The target is a cytochrome c from unclassified Gammaproteobacteria, with this sequence: MMTAFVTLLAAAEVLSPPARPAKLEICALCHGEDGRAKTPVAPNLAGQNAAYMERALHRFRTGQRDGDGMNALVRSLTPEEVSELVAWYAAQPCLGPQP

The starting binder is a nanobody, numbered sequentially along its chain: QVQLQESGGGLVQPGGSLRLSCSASGSISSAAAVGWYRQALGKQRELVANILRSGRISYIDSVKGRFTISRDNAKNMVYLQMNSLKPEDTAVYFCNALIFDPYSGRPFQDYWGQGTQVTVSS

A model of the two together, with the target as the first chain:
Amino acid sequence: MMTAFVTLLAAAEVLSPPARPAKLEICALCHGEDGRAKTPVAPNLAGQNAAYMERALHRFRTGQRDGDGMNALVRSLTPEEVSELVAWYAAQPCLGPQP
Amino acid sequence: QVQLQESGGGLVQPGGSLRLSCSASGSISSAAAVGWYRQALGKQRELVANILRSGRISYIDSVKGRFTISRDNAKNMVYLQMNSLKPEDTAVYFCNALIFDPYSGRPFQDYWGQGTQVTVSS
């Protein structure tokens, strides 16, 4: 009589894509939801370094950097929303052919 | 061009309520966001709550469940109902409108009211 032991492997923690931020819609007016800029004054953000974006947004908020409208937009975001948006854009695939 | 005027501030005891109103001289229905900010003495101005054009609302964590933002586009009014007030809510409160113009070299610009003082003290 053989006793079968079913070993449950602990599932490795899988990094999920970041949740869609609540305020993505306002950023997307210029940068696109996927970080492919929709206006000539906005840079592409798809796959941009998170630390760079955090620093840039801080400098826009404080006025240390003029953002051609980004300063006013960043003031409308909570610190938590900034983190969510940075994570979203950093996780977008880098630029490539669009289907 | 938007001109904003706040009212409804005052002195209130902890646990009390106030309702702030913001009157706009121009249409706010097309604003990308309208909202309330506050600045305590010696502190930076911080967002409290806003409403996007889509109707999406957000609050900072310290006011969730106590404050309610709303707007009336037909009357060009924005409101902040403040309940269960705490001493840490003491600040000058400012109304703000964020205007989006996709054809401008500066596509976002905000406009501010003069502020109204809210004081919560025992």

The target site includes helical residues A22, K23, E25, I26, L29 and C30, further helical positions from A72 to E81, and loop residues such as V41, D68 and G69. Every edit is to the binder, and each design is compared with the current lead, initially the starting nanobody. All structures and binding outcomes here are computed, not measured.

## Design 1

A32 in CDR1 grazes target I26, while L52 in CDR2 rests on target K23 and E25. What does A32I+L52H do?

Prediction: The modelled interface deteriorates sharply, and no reliable pose emerges. Added bulk at 32 or a polar ring at 52 could be responsible.

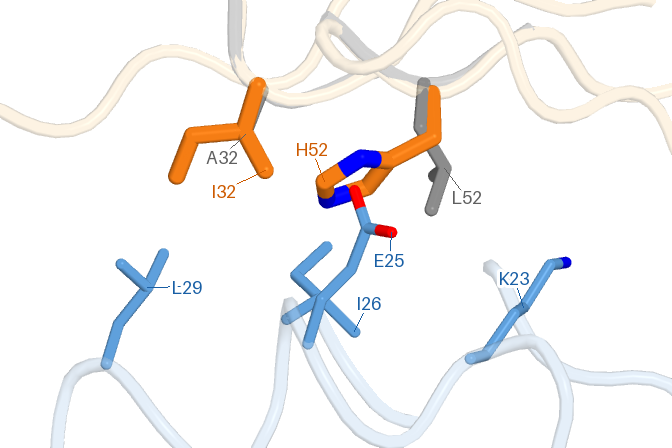
A32I+L52H is laid onto the earlier pose near target K23, E25, I26 and L29, with old side chains gray, new ones orange and target residues blue. Here and below, any dashes link polar atoms that lie close in one sampled model; the discussion ignores those that don't recur across predictions.

## Design 2

N50 in CDR2 hydrogen-bonds to target K23 and the S76 backbone; F100 in CDR3 lies against target L29 and C30. How does N50M+F100M fare?

Prediction: It comes out far behind, with no dependable placement. Methionine cannot reproduce asparagine's hydrogen bonds, though losing the aromatic ring may also matter.

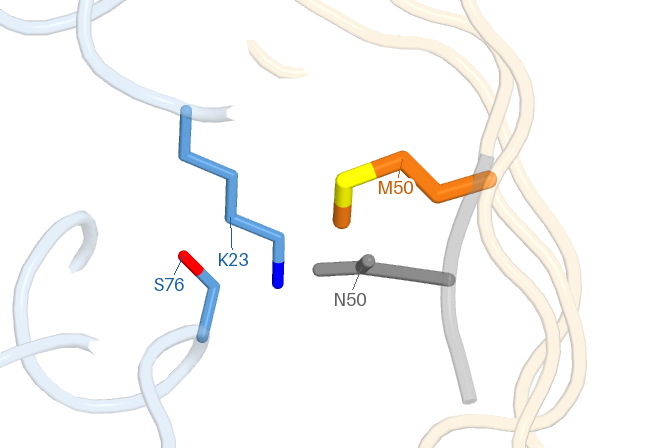
N50M with target K23 and S76.

## Design 3

A33 in CDR1 has no stable contact. R56 in CDR2 forms a salt bridge with target E25, and both touches A22 and hydrogen-bonds to its backbone. What follows from A33L+R56F?

Prediction: The modelled interface improves, making this the current lead. L33 reaches target I26 and S76, and F56 lies on A22 and K23. New nonpolar packing may outweigh the lost salt bridge.

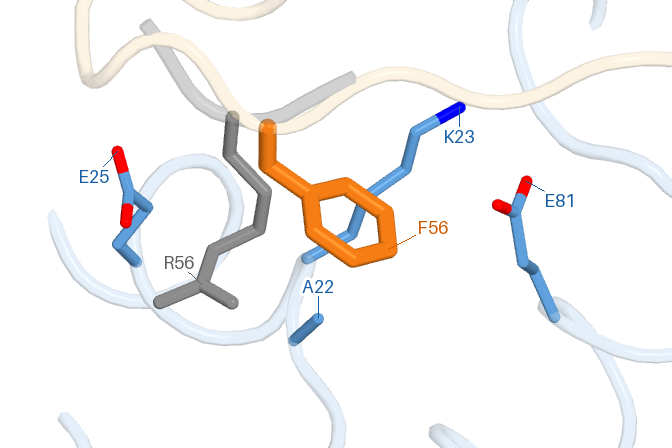
R56F with target A22, K23, E25 and E81.

## Design 4

L33 now meets target I26 and S76, while R106 in CDR3 pairs with target D66 and touches D68. What about L33D+R106S?

Prediction: Predicted binding is much weaker, and the pose is uncertain. A carboxylate beside nonpolar I26 and the loss of a positive charge by the acidic loop are both plausible causes.

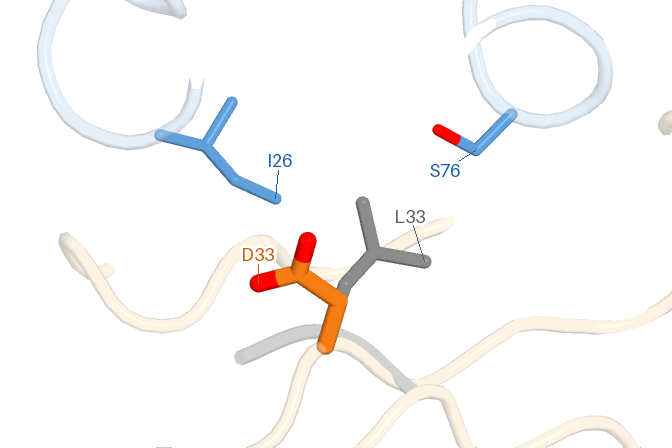
L33D laid onto the earlier pose, with target I26 and S76.

## Design 5

F56 covers target A22 and K23, and G105 in CDR3 brushes target D68. Does F56Q+G105K change the picture?

Prediction: The two designs are about level, so the lead stays. Q56 only skims target A22 and E25, and K105 gains no salt bridge with D68. The ring at 56 seems dispensable.

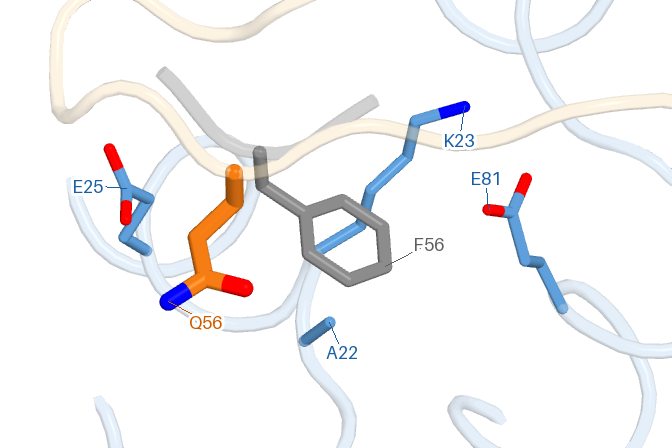
F56Q with target A22, K23, E25 and E81.

## Design 6

G105 is still near target D68, and F108 in CDR3 spans target I26, L29, G69 and L73. Where does G105P+F108M land?

Prediction: It comes out ahead and becomes the lead. P105 grazes target V41, M108 settles on L73, and binder framework residue Y37 gains a hydrogen bond to the target S76 backbone. Proline may steady the loop, or flexible methionine may fit more easily.

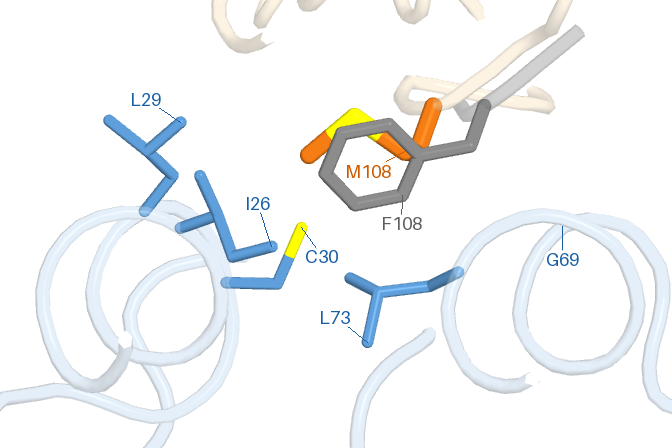
F108M with target I26, L29, C30, G69 and L73.

## Design 7

F100 contacts target L29 and C30. D110, also in CDR3, touches target A72 and forms a salt bridge with R75. What is the effect of F100H+D110N?

Prediction: The modelled interface deteriorates. H100 keeps only L29, neutral N110 loses the salt bridge, and binder Y37 loses its hydrogen bonds to the target backbone. Both nonpolar cover and charge pairing probably suffer.

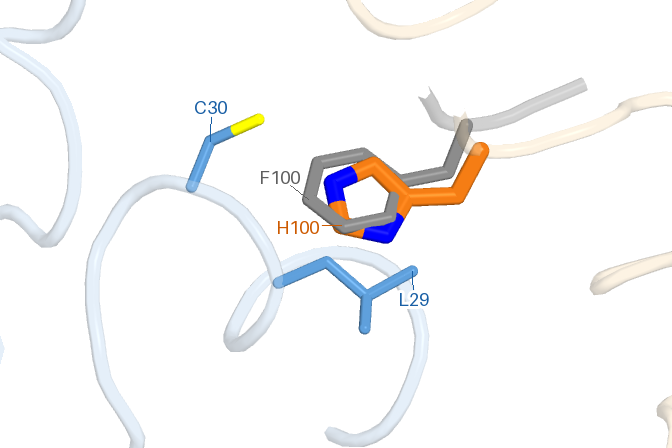
F100H with target L29 and C30.

## Design 8

A31 in CDR1 makes no lasting contact, and F56 leans on target A22. How does A31I+F56G compare?

Prediction: Predicted binding is stronger, and both edits join the lead. Neither new residue holds a steady contact, but binder L52 gains target A22 and binder L33 trades target S76 for K23. The benefit looks indirect, perhaps from letting neighbouring residues settle.

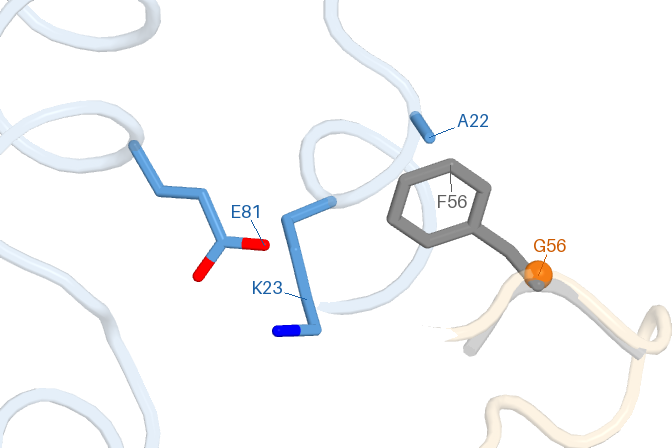
F56G with target A22, K23 and E81.

## Design 9

L52 now lies across target A22, K23 and E25, while L98 in CDR3 meets target A72 and L73. What happens with L52G+L98I?

Prediction: This design falls far behind. G52 merely grazes target I26, I98 keeps only L73, and binder D110 loses its salt bridge with target R75. Removing one leucine side chain and reshaping the other likely loosens the grip on both helices.

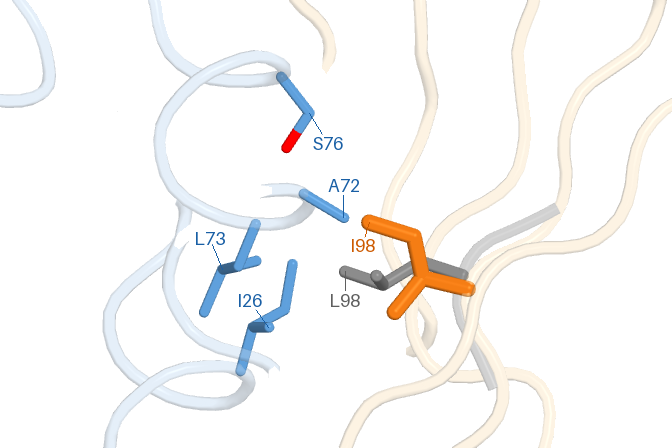
L98I with target I26, A72, L73 and S76.

## Design 10

The same leucines, 52 by target K23 and 98 by target A72 and L73, change again. What does L52M+L98K give?

Prediction: The modelled interface is much poorer, with no trustworthy pose. Lysine brings charge to a nonpolar patch, a likely cost, although M52 may contribute.

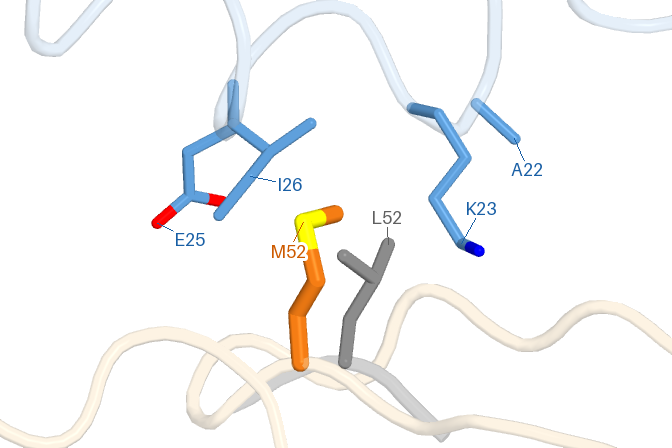
L52M with target A22, K23, E25 and I26.

## Design 11

I31 has no steady partner, and M108 sits on target G69 and L73. What comes of restoring the starting residues with I31A+M108F?

Prediction: Predicted binding weakens. A31 stays clear of the target and F108 adds target I26 and L29, yet binder S54 loses its backbone hydrogen bond to target E25 and binder P107 leaves target V41. The ring may gain local contact at the expense of the wider fit.

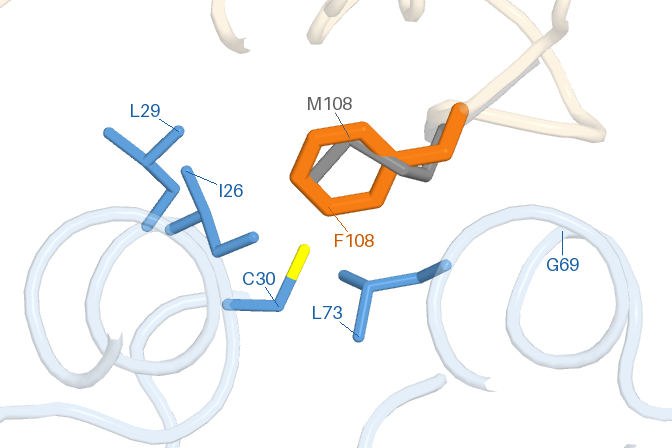
M108F with target I26, L29, C30, G69 and L73.

## Design 12

L33 touches target K23, and M108 touches target G69 and L73. How does the aromatic pair L33F+M108F do?

Prediction: The modelled interface deteriorates greatly. Both rings contact target I26 and L73, while binder L52, S54 and P107 lose contacts. Two bulky groups on one patch may crowd each other.

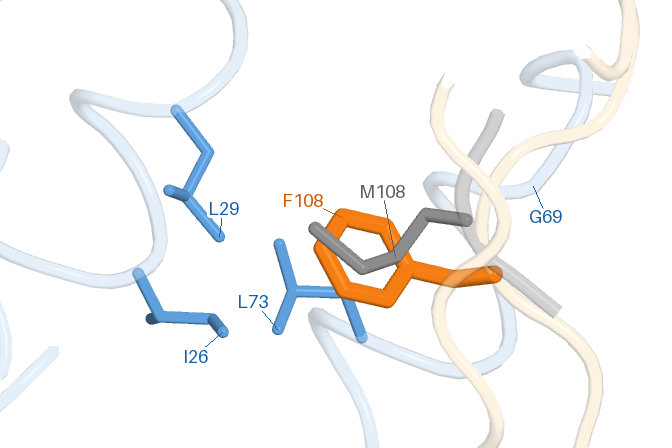
M108F with target I26, L29, G69 and L73.

## Design 13

L33 and L52 share target K23, with L52 also covering A22 and E25. What does trimming them with L33A+L52A do?

Prediction: It comes out behind. A33 hardly reaches target I26, A52 meets K23, E25 and I26, and binder N50 loses its hydrogen bond to the target S76 backbone. Alanines probably fill this space less well.

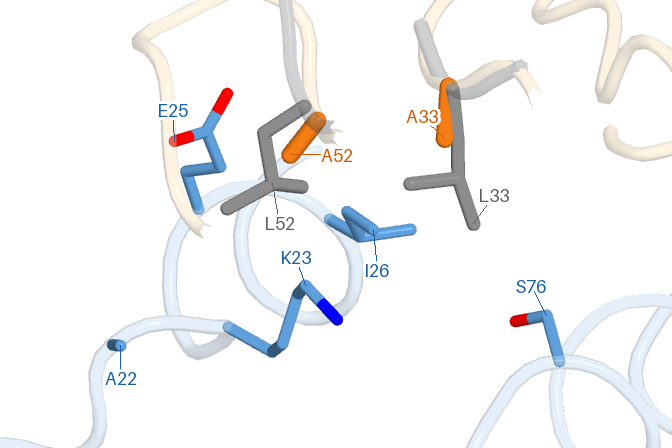
L33A+L52A with target A22, K23, E25, I26 and S76.

## Design 14

S104 in CDR3 has no regular contact; M108 rests on target G69 and L73. What is the result of S104A+M108F?

Prediction: Predicted binding is weaker. A104 remains unengaged and F108 adds target I26, but binder S54 again loses its backbone bond to target E25. That recurring pattern suggests the ring is responsible, though it is never tested alone.

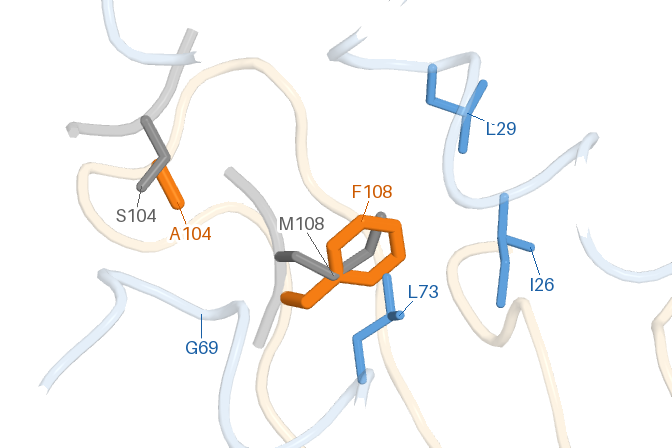
S104A+M108F with target I26, L29, G69 and L73.

## Design 15

L33 lies against target K23, and F100 against target L29 and C30. Where does L33Y+F100I stand?

Prediction: It trails the lead by a wide margin. Y33 contacts target S76 instead, I100 loses C30, and binder R106 loses its salt bridge with target D68. Extra bulk at 33 and shorter reach at 100 may shift the binder.

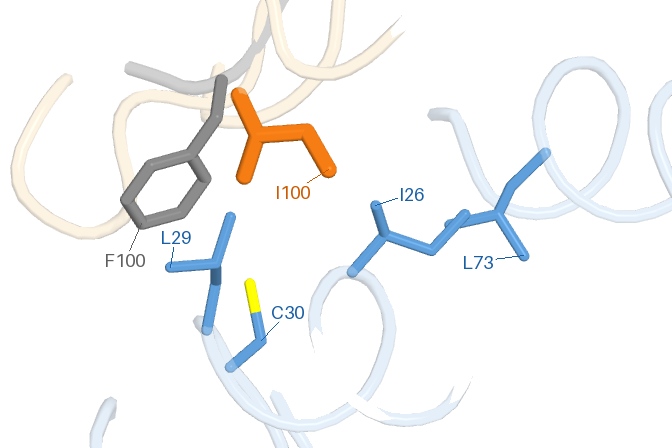
F100I with target I26, L29, C30 and L73.

## Design 16

R53 in CDR2 only skims target E25, while D110 touches target A72 and pairs with R75. What does R53S+D110N bring?

Prediction: The modelled interface worsens. S53 stays marginal, and N110 keeps A72 without the salt bridge. As in design 7, the missing negative charge is a plausible cause.

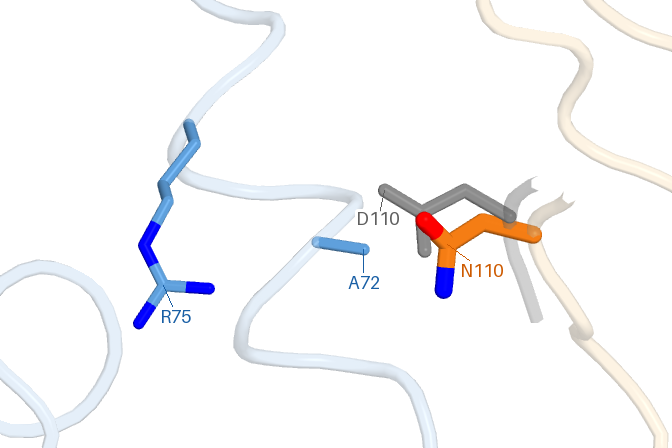
D110N with target A72 and R75.

## Design 17

L52 covers target A22, K23 and E25, and R106 forms a salt bridge with target D68. How does L52F+R106G fare?

Prediction: Predicted binding drops steeply. F52 exchanges target A22 for I26, and G106 scarcely meets D68. Losing the charge pair probably hurts, and the ring may fit less well than leucine.

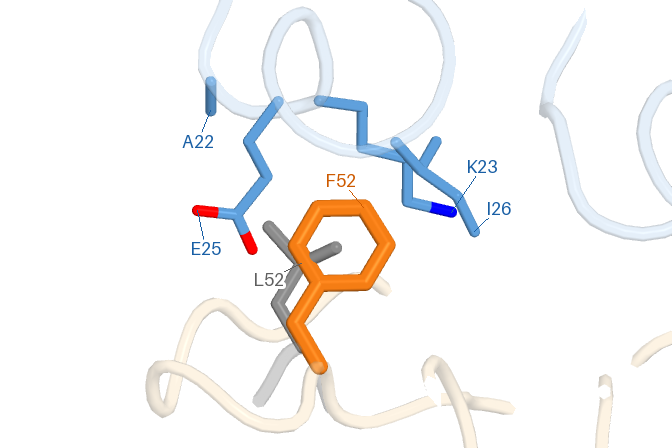
L52F with target A22, K23, E25 and I26.

## Design 18

L52 has those same partners, while D101 in CDR3 has no steady one. What follows from L52A+D101R?

Prediction: The design comes out behind. A52 retains only target K23, and R101 finds no stable partner. Reduced packing is the visible explanation, but the charge reversal could act indirectly.

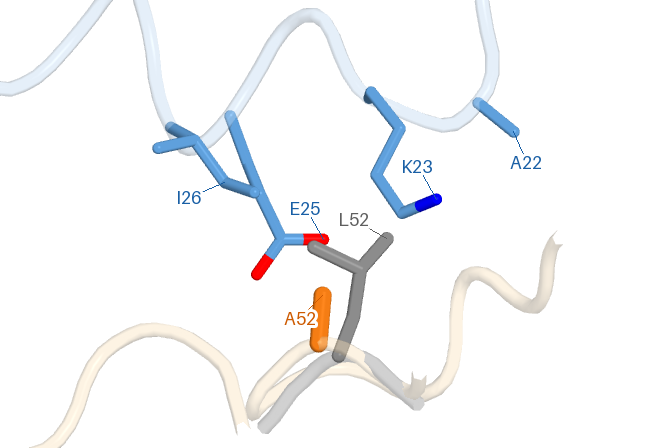
L52A with target A22, K23, E25 and I26.

## Design 19

F100 meets target L29 and C30, and M108 meets target G69 and L73. What does F100M+M108L do?

Prediction: The modelled interface deteriorates. M100 trades target C30 for I26, and L108 trades target L73 for M70. Both remain nonpolar, so shape seems to matter as well.

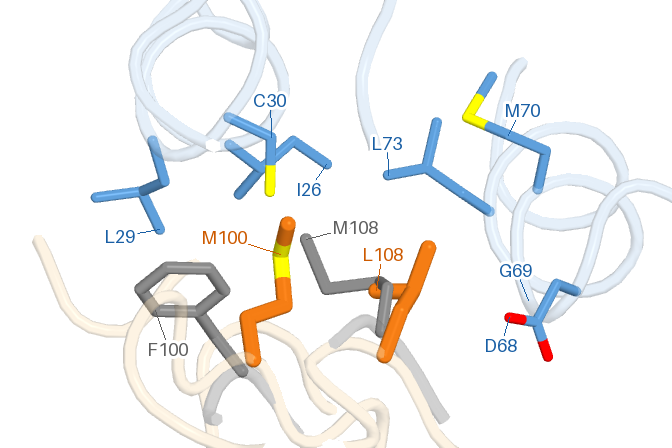
F100M+M108L with target I26, L29, C30, D68, G69, M70 and L73.

## What the target wants

The best overall is design 8, which carries A31I+A33L+R56G+G105P+F108M and comes out far ahead of the start, with a confidently predicted interface: QVQLQESGGGLVQPGGSLRLSCSASGSISSIALVGWYRQALGKQRELVANILRSGGISYIDSVKGRFTISRDNAKNMVYLQMNSLKPEDTAVYFCNALIFDPYSPRPMQDYWGQGTQVTVSS

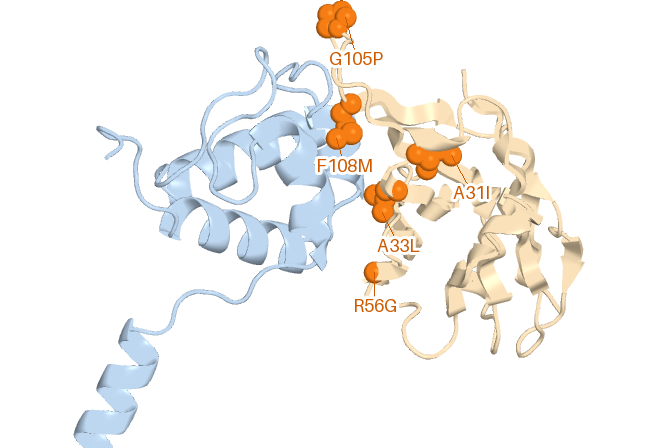
The final complex, with the target pale blue, the binder pale orange and side chains that differ from the start as orange spheres.

Because edits came in pairs, individual preferences are inferences. The predictions favor nonpolar side chains of fitting size: leucines at binder positions 33 and 52 against the helix bearing target K23, leucine at 98 on target A72 and L73, phenylalanine at 100 on target L29 and C30, and methionine at 108 on target G69 and L73.

Around these, the favored design keeps salt bridges from binder R106 to target D68 and from binder D110 to target R75. Binder N50, S54 and S58 supply hydrogen bonds to target K23, E25, S76 and E81. Position 56 needs no side chain, and I31 and P105 accompany gains without much direct contact.

The predictions argue against charge at 33 or 98, aromatic rings at 33 or 108, replacing L52 or F100, and removing either salt bridge. On this target, a side chain that touches more residues does not necessarily give stronger predicted binding.